The binder covers a patch of YqiB, an uncharacterized protein from Escherichia coli O157:H7, where helices meet loops and strands, and aromatic side chains mix with polar ones.

Target: MKRYTPDFPEMMRLCEMNFSQLRRLLPRNDAPGETVSYQVANAQYRLTIVESTRYTTLVTIEQTAPAISYWSLPSMTVRLYHDAMVAEVCSSQQIFRFKARYDYPNKKLHQRDEKHQINQFLADWLRYCLAHGAMAIPVY

Starting antibody Fv: VH: QITLKESGPTLVKPTQTLTLTCTVSGFSLGLYLVNWIRQPPGKALEWLGVIPFTEPTKYNAAFMSRLTITKDNSKNQVVLTMNNMDPVDTATYYCARPGFFPPAQSFAYWGQGTLVTVSS VL: DIQMTQSPSSLSASVGDRVTITCKASQDDESSVAWYQQKPGKAPKLLIYDNSKRHTGVPDRFSGSGYGTDFTFTISSLQPEDIATYFCQQHSGDTATFGQGTKLEIK

The two are predicted to dock like this:
Amino acid sequence: MKRYTPDFPEMMRLCEMNFSQLRRLLPRNDAPGETVSYQVANAQYRLTIVESTRYTTLVTIEQTAPAISYWSLPSMTVRLYHDAMVAEVCSSQQIFRFKARYDYPNKKLHQRDEKHQINQFLADWLRYCLAHGAMAIPVY
Amino acid sequence: QITLKESGPTLVKPTQTLTLTCTVSGFSLGLYLVNWIRQPPGKALEWLGVIPFTEPTKYNAAFMSRLTITKDNSKNQVVLTMNNMDPVDTATYYCARPGFFPPAQSFAYWGQGTLVTVSS
Amino acid sequence: DIQMTQSPSSLSASVGDRVTITCKASQDDESSVAWYQQKPGKAPKLLIYDNSKRHTGVPDRFSGSGYGTDFTFTISSLQPEDIATYFCQQHSGDTATFGQGTKLEIK
């Protein structure tokens, strides 16, 4: 049985859900350098627009206030594809604890599994934010 | 699909060092932290510690002088080492992972546990 | 260090009864409390987290409430398969602290 290995329809549905949920948290102004910060339970997160074109938006997600001092959200760089309505964690991200393999072919089994796991991690974070009522931190 | 399994010796003599291995599948040790928890027969659960991503390992203060927790992401393994075992350390040892993000220590995924008996 | 004091230490009830177990934290430290079920020879099973949220697949008869230092776990209508020991756990800090448990038996 090959139920552990994600197939393309399952991966596509995951990335479509991530797009739908992540865009709800982006800054209203999508110019590069724009940020928004959220309080989610006992943690704070900042989303920053790195690049924005008609076809894609590149955003970084980082934890700015830890709720548990020994654990922190790894910094994630996520690319949203507006025509395809999908979001995927970018392989160019330089995080020691894990790497996004977005730029590599996803035909190799181990690269597909890593890509699936990191995009599932993004989905887990998004579900957490939405379930716990992410509250935008005011800027005055 | 998410699984954790503890392995290692089930009988240890007093003063010896215990080494237990937690082998995981269905998730990445680079993304989720595995904790060690034990339970003496008929008694409460005792949290032992966790190895975080970017900080020194966190241990229960009562055990910290005797504990070492390490991990090998390439082997999907988290290893508990406990020195100078004593009969009071007889317990079932579990590895566990948080089930809800962020990892606020609510453990939804547990190994089956392994009973370690310390006796001469 | 936060201590979790659980009561009662044992409880006997009939099928269909409402069962209530309490847990008290030694400090009001914005505690988040989880509740676990453990059957003999098995690993604990998470039922409730963040004081009142049911973990996936947990039947509706299990519920939790509380804030500050006082937390309550309730089984609304006890079933035969609910015979177990139940534990509370503080889970919002750097460490985890478990209550001593409540052994639930059916009369």

Numbering is sequential along each chain, with no antibody scheme. All structures and binding effects here are computed and would need confirming by experiment.

## Candidate 1: H2 and H3

Carrying heavy-chain T54W+E55S+F100E, the binder is predicted to bind worse than the parent sequence, meaning the best design so far. Neither has a reliable docked position, so contacts cannot explain the loss. The starting design stays.

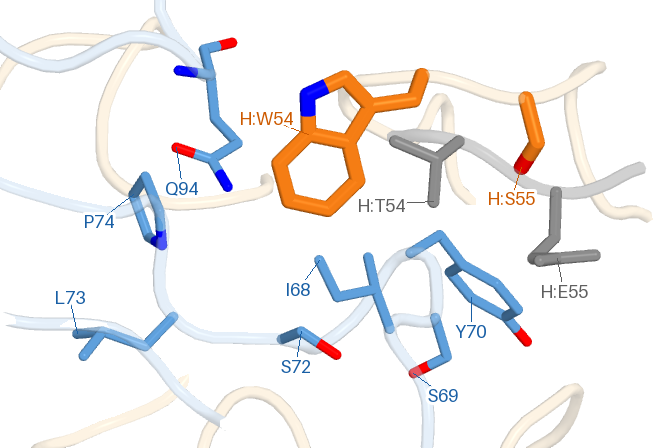
Heavy-chain T54W+E55S near target Y70 and Q94, with old side chains gray, new ones orange and target residues blue. In every panel, a dashed line is a polar contact in that particular model; some don't hold up in repeat predictions, and the text doesn't count them.

## Candidate 2: All three heavy-chain loops

For heavy-chain G30T+F53N+F101P, predicted binding shows a gain over the parent sequence. A defined pose emerges, with heavy-chain P101 against target F121, D124 and W125. Heavy-chain T30 grazes target Q94, while heavy-chain N53 has no lasting contact. Compact, rigid proline may suit this aromatic helix face, though its effect is not isolated. All three mutations carry forward.

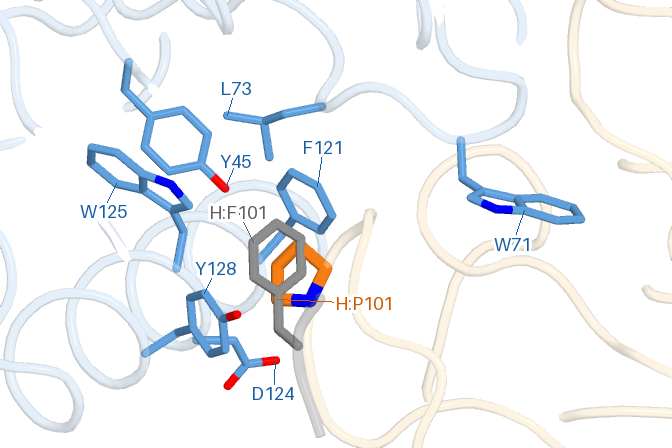
Heavy-chain F101P beside target F121, D124 and W125.

## Candidate 3: H1 and L1

Next comes heavy-chain T30D+Y32R with light-chain E30L. This binder is expected to bind about as strongly as the parent sequence, which stays. Heavy-chain D30 forms a salt bridge with target R101, and heavy-chain R32 replaces tyrosine's hydrogen bond to target D124 with another salt bridge. The cost of pulling charges out of water may offset these pairings.

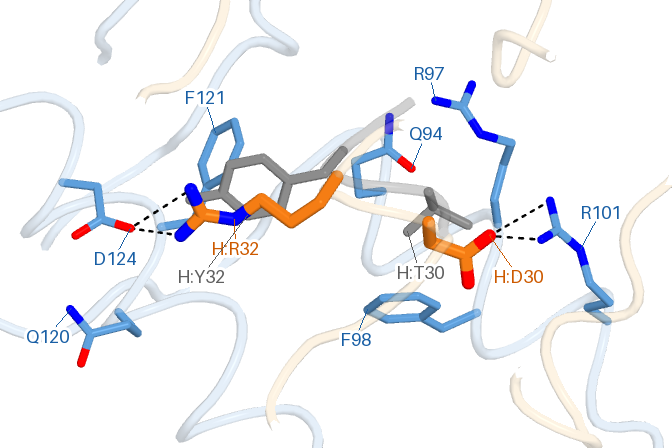
Heavy-chain T30D+Y32R with target R101, F121 and D124.

## Candidate 4: Four aromatic side chains

With heavy-chain P56W+P102F+Q105W and light-chain D94Y, modelled binding is about as strong as in the parent sequence. The binder shifts: heavy-chain position 102 leaves target W71 and S72 for R127 and A131, and heavy-chain W105 lies along target I68 to Y70. Heavy-chain P101 loses target F121, so the added bulk seems only to trade contacts. Nothing is kept.

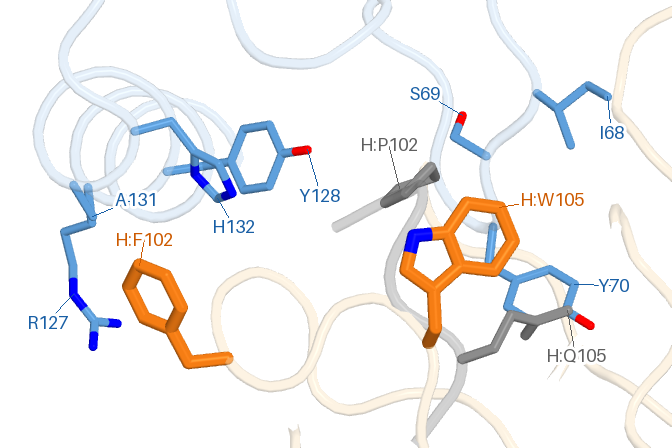
Heavy-chain P102F+Q105W near target Y70 and R127, with the old binder overlaid on the new pose.

## Candidate 5: H1, H2 and L3

Carrying heavy-chain F27S+E55G and light-chain D94K, the binder probably binds worse than the parent sequence in the prediction. Heavy-chain G55 gives up glutamate's contact with target Y70. Light-chain K94 only brushes that tyrosine, whereas aspartate rests against both it and target W71. The pose moves, and a looser hold on this loop may contribute. The mutations are dropped.

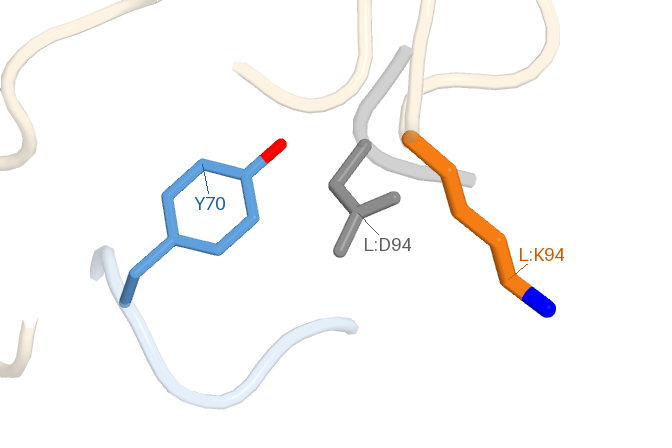
Light-chain D94K beside target Y70, with the old binder overlaid on the new pose.

## Candidate 6: H2 and H3 revisited

For heavy-chain N53H+E55D+F100Y, the computed result is a probable loss relative to the parent sequence, which stays. Heavy-chain H53 reaches target Q94, and either ring at heavy-chain 100 meets target Y128. The shorter heavy-chain D55 only skims target Y70, and light-chain D94 loses target W71, again suggesting that this loop matters.

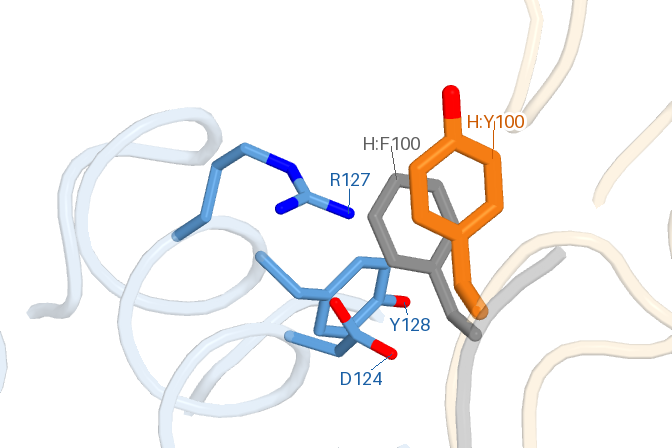
Heavy-chain F100Y with target D124, R127 and Y128.

## Candidate 7: H1 and L3

Here the mutations are heavy-chain S28Q+L31Y and light-chain D94I. This binder is predicted to bind more weakly than the parent sequence and is set aside. It no longer docks reliably. Heavy-chain L31 normally nestles against target Q117, I118 and F121, where tyrosine may be too large, though the other mutations could share the blame.

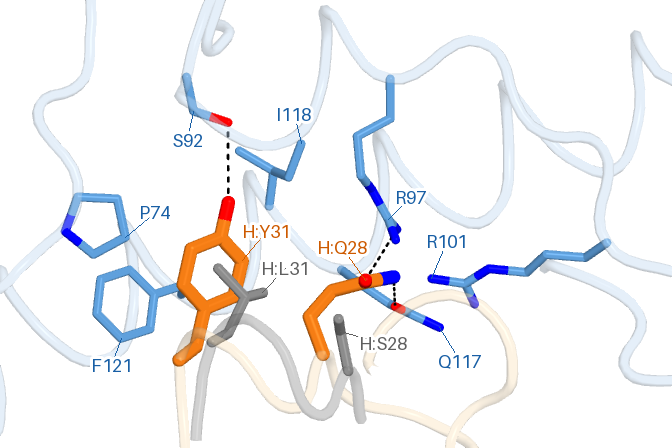
Heavy-chain S28Q+L31Y near target Q117, I118 and F121.

## Candidate 8: Threonine, histidine and phenylalanine

In the variant with heavy-chain L33T+N53H and light-chain G93F, predicted binding roughly matches the parent sequence. Unlike asparagine, heavy-chain H53 hydrogen-bonds to the backbone of target Y70 and S72. Light-chain F93 covers target P66 and W71, but light-chain D94 loses target Y70. The new contacts bring no clear benefit, and nothing carries forward.

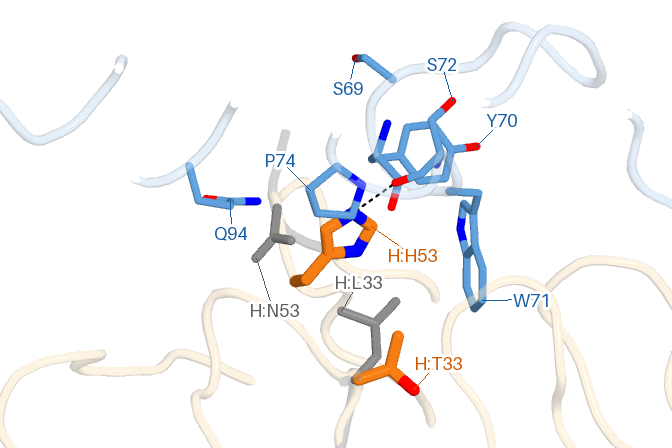
Heavy-chain L33T+N53H with target Y70, W71 and S72, the old binder superimposed on the new pose.

## Candidate 9: Three neighbours in H2

Carrying heavy-chain P52A+N53H+T54N, the binder is expected to bind much like the parent sequence, which stays. Heavy-chain H53 again bonds to the backbone of target S72. Heavy-chain positions 52 and 58 switch from target Y70 to W71, apparently an even exchange between adjacent rings.

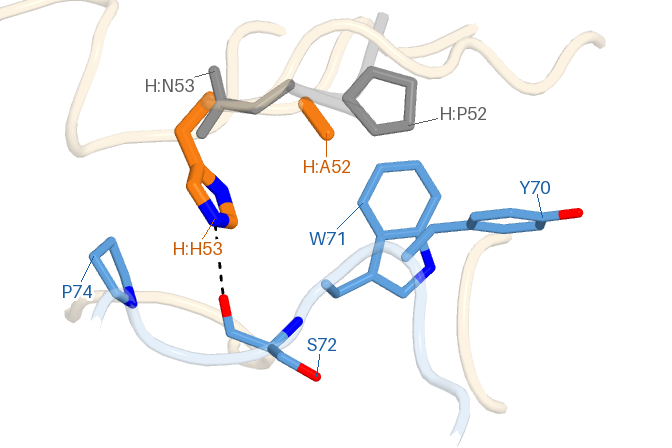
Heavy-chain P52A+N53H near target Y70, W71 and S72, the old binder superimposed on the new pose.

## Candidate 10: H3, L2 and L3

For heavy-chain P103V with light-chain D50Y+G93L, predicted binding is about level with the parent sequence. In a shifted pose, heavy-chain V103 and light-chain L93 both touch target I68 and bond through their backbones to target Y70. Light-chain Y50 lacks aspartate's hydrogen bond to target H132, and heavy-chain P101 leaves target F121. Loop gains may cancel helix losses, and none of the mutations is kept.

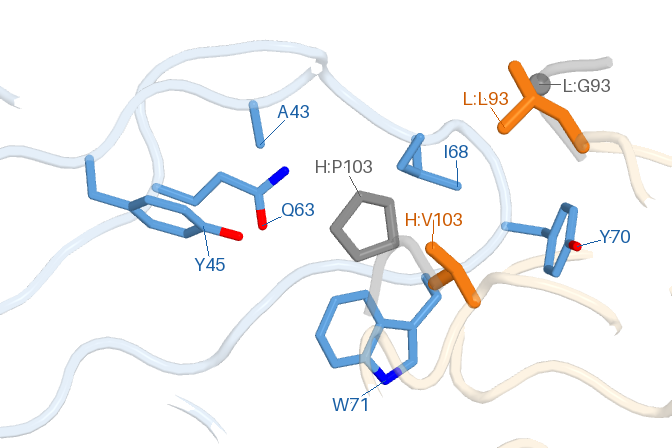
Heavy-chain P103V and light-chain G93L with target I68, Y70 and W71.

## Candidate 11: Three glycines

Next is heavy-chain K58G+S106G with light-chain E30G. As modelled, this binder probably binds more weakly than the parent sequence, which stays. Heavy-chain G58 replaces lysine's packing against target Y70 with a backbone hydrogen bond. But the binder moves, and heavy-chain Y32 loses its bond to target D124 while heavy-chain P101 leaves target F121 and D124, a plausible cost.

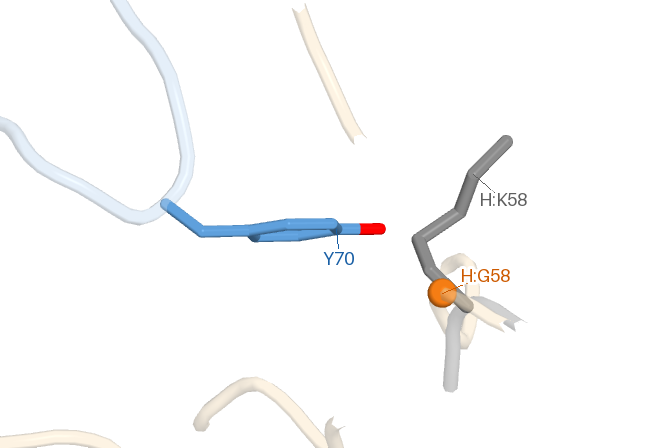
Heavy-chain K58G beside target Y70, with the old binder overlaid on the new pose.

## Candidate 12: A glycine and two serines

With heavy-chain K58G+Q105S and light-chain D94S, predicted binding is stronger than in the parent sequence. Heavy-chain S105 settles against target W71, which glutamine only grazes, and light-chain S94 retains target Y70. Target Y128 gains packing from heavy-chain A104 and light-chain Y49, plus a hydrogen bond from light-chain D50. Together, the smaller side chains may allow a closer fit. All three carry forward.

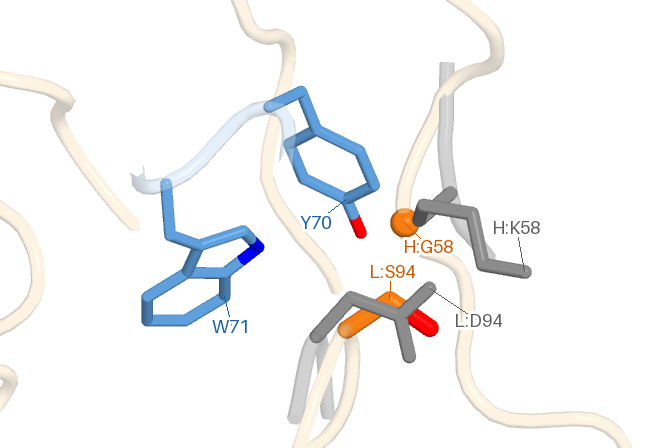
Light-chain D94S and heavy-chain K58G with target Y70 and W71.

## Candidate 13: H1, H3 and L2

Carrying heavy-chain L33N+F100Y+P102S and light-chain K53Y, the binder is predicted to bind better than the parent sequence. As the pose adjusts, heavy-chain position 102 leaves target S72 and F121 to join heavy-chain Y100 on target Y128. Light-chain Y53 keeps lysine's contact with target H132 but loses its bond to the target A131 backbone. Heavy-chain L31 and N53 both gain contacts with target W71. The benefit may lie in this overall reseating, and all four mutations are kept.

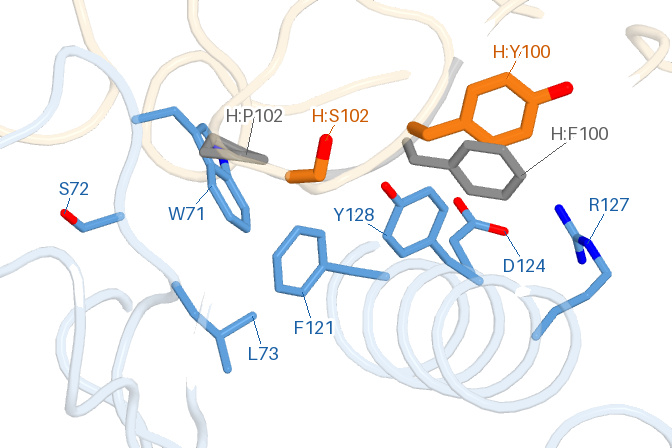
Heavy-chain F100Y+P102S with target S72, F121 and Y128.

## Candidate 14: H2, H3 and L1

For heavy-chain P52A+P98D with light-chain D29S, the computed result is a large loss relative to the parent sequence, which stays. Heavy-chain A52 still meets target Y70, but the binder shifts, pulling heavy-chain Y100 off target Y128 and heavy-chain P101 off target W71 and F121. Heavy-chain P98 has no persistent target contact, so its role may be to hold H3 in shape.

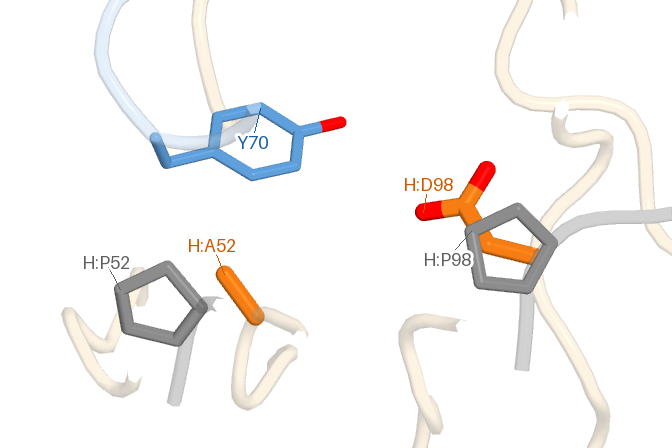
Heavy-chain P52A+P98D beside target Y70.

## Candidate 15: H1 and H3

Now consider heavy-chain S28L+P101W+P103M. This binder is expected to bind far more weakly than the parent sequence and is discarded. Heavy-chain W101 makes broad contact and hydrogen-bonds to target Y45, yet the pose changes. Heavy-chain M103 loses proline's contacts with target A43, P66 and W71, and heavy-chain L31 leaves target I118. The large indole may push other binder residues out of place.

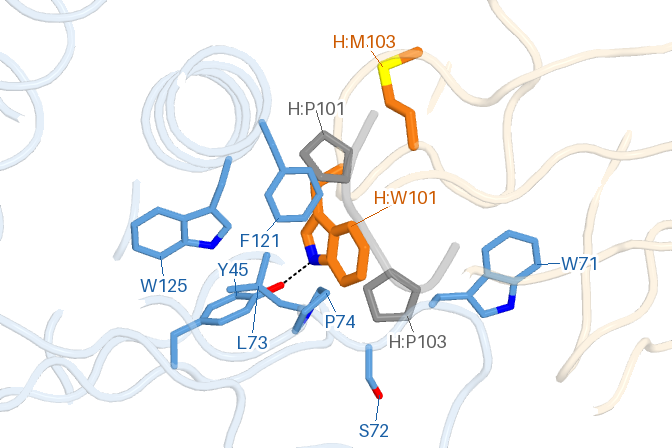
Heavy-chain P101W+P103M with target Y45, W71, F121 and W125.

## Candidate 16: H2 and L3

With heavy-chain N53Y+G58A and light-chain H91W+T95P, predicted binding is far weaker than in the parent sequence, which stays. No dependable pose remains, so the cause is uncertain. Heavy-chain N53 in the parent rests on target W71 and bonds to the target S72 backbone, an arrangement tyrosine may not fit.

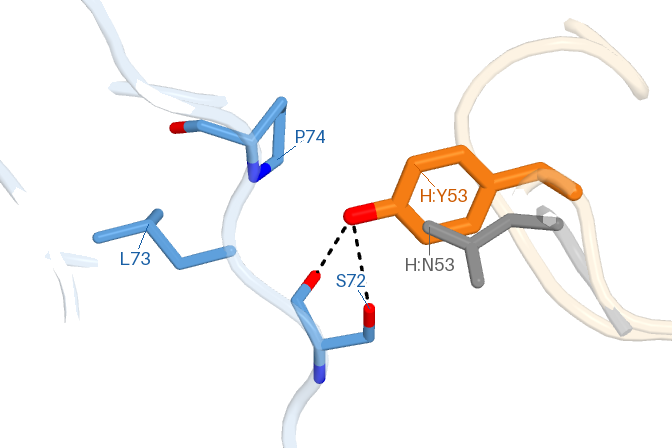
Heavy-chain N53Y near target S72, L73 and P74, the old binder superimposed on the new pose.

## What this surface asks of a binder

Candidate 13 is the overall best, with predicted binding far better than the start and an interface modelled with moderate confidence. It carries heavy-chain G30T+L33N+F53N+K58G+F100Y+F101P+P102S+Q105S and light-chain K53Y+D94S.

Final design: VH: QITLKESGPTLVKPTQTLTLTCTVSGFSLTLYNVNWIRQPPGKALEWLGVIPNTEPTGYNAAFMSRLTITKDNSKNQVVLTMNNMDPVDTATYYCARPGYPSPASSFAYWGQGTLVTVSS VL: DIQMTQSPSSLSASVGDRVTITCKASQDDESSVAWYQQKPGKAPKLLIYDNSYRHTGVPDRFSGSGYGTDFTFTISSLQPEDIATYFCQQHSGSTATFGQGTKLEIK

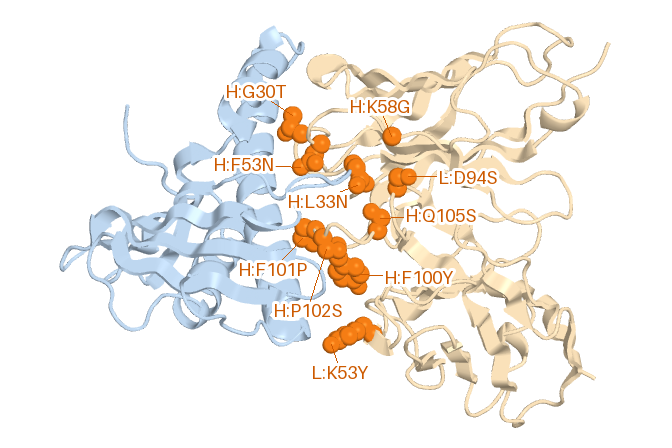
The whole final complex, with the target pale blue, the binder pale orange and side chains that differ from the start as orange spheres.

The predictions favor holding the target's Y70–S72 loop and its I118–H132 helical face together. Compact heavy-chain P101 and aliphatic L31 bridge the two. Along the helix, tyrosines supply packing: heavy-chain Y32 on target F121, heavy-chain Y100 and light-chain Y49 on target Y128, and light-chain Y53 on target H132. Hydrogen bonds link heavy-chain Y32 to target D124 and light-chain D50 to target Y128 and H132.

Around the loop, the favored side chains are modest in size: heavy-chain P52, N53, G58, P103 and S105, and light-chain S94. Because the mutations come in groups, individual preferences remain inferences. The predictions argue against large rings at heavy-chain 31, 53 and 101, against replacing heavy-chain P98 with aspartate, and against gaining loop contacts at the helix's expense.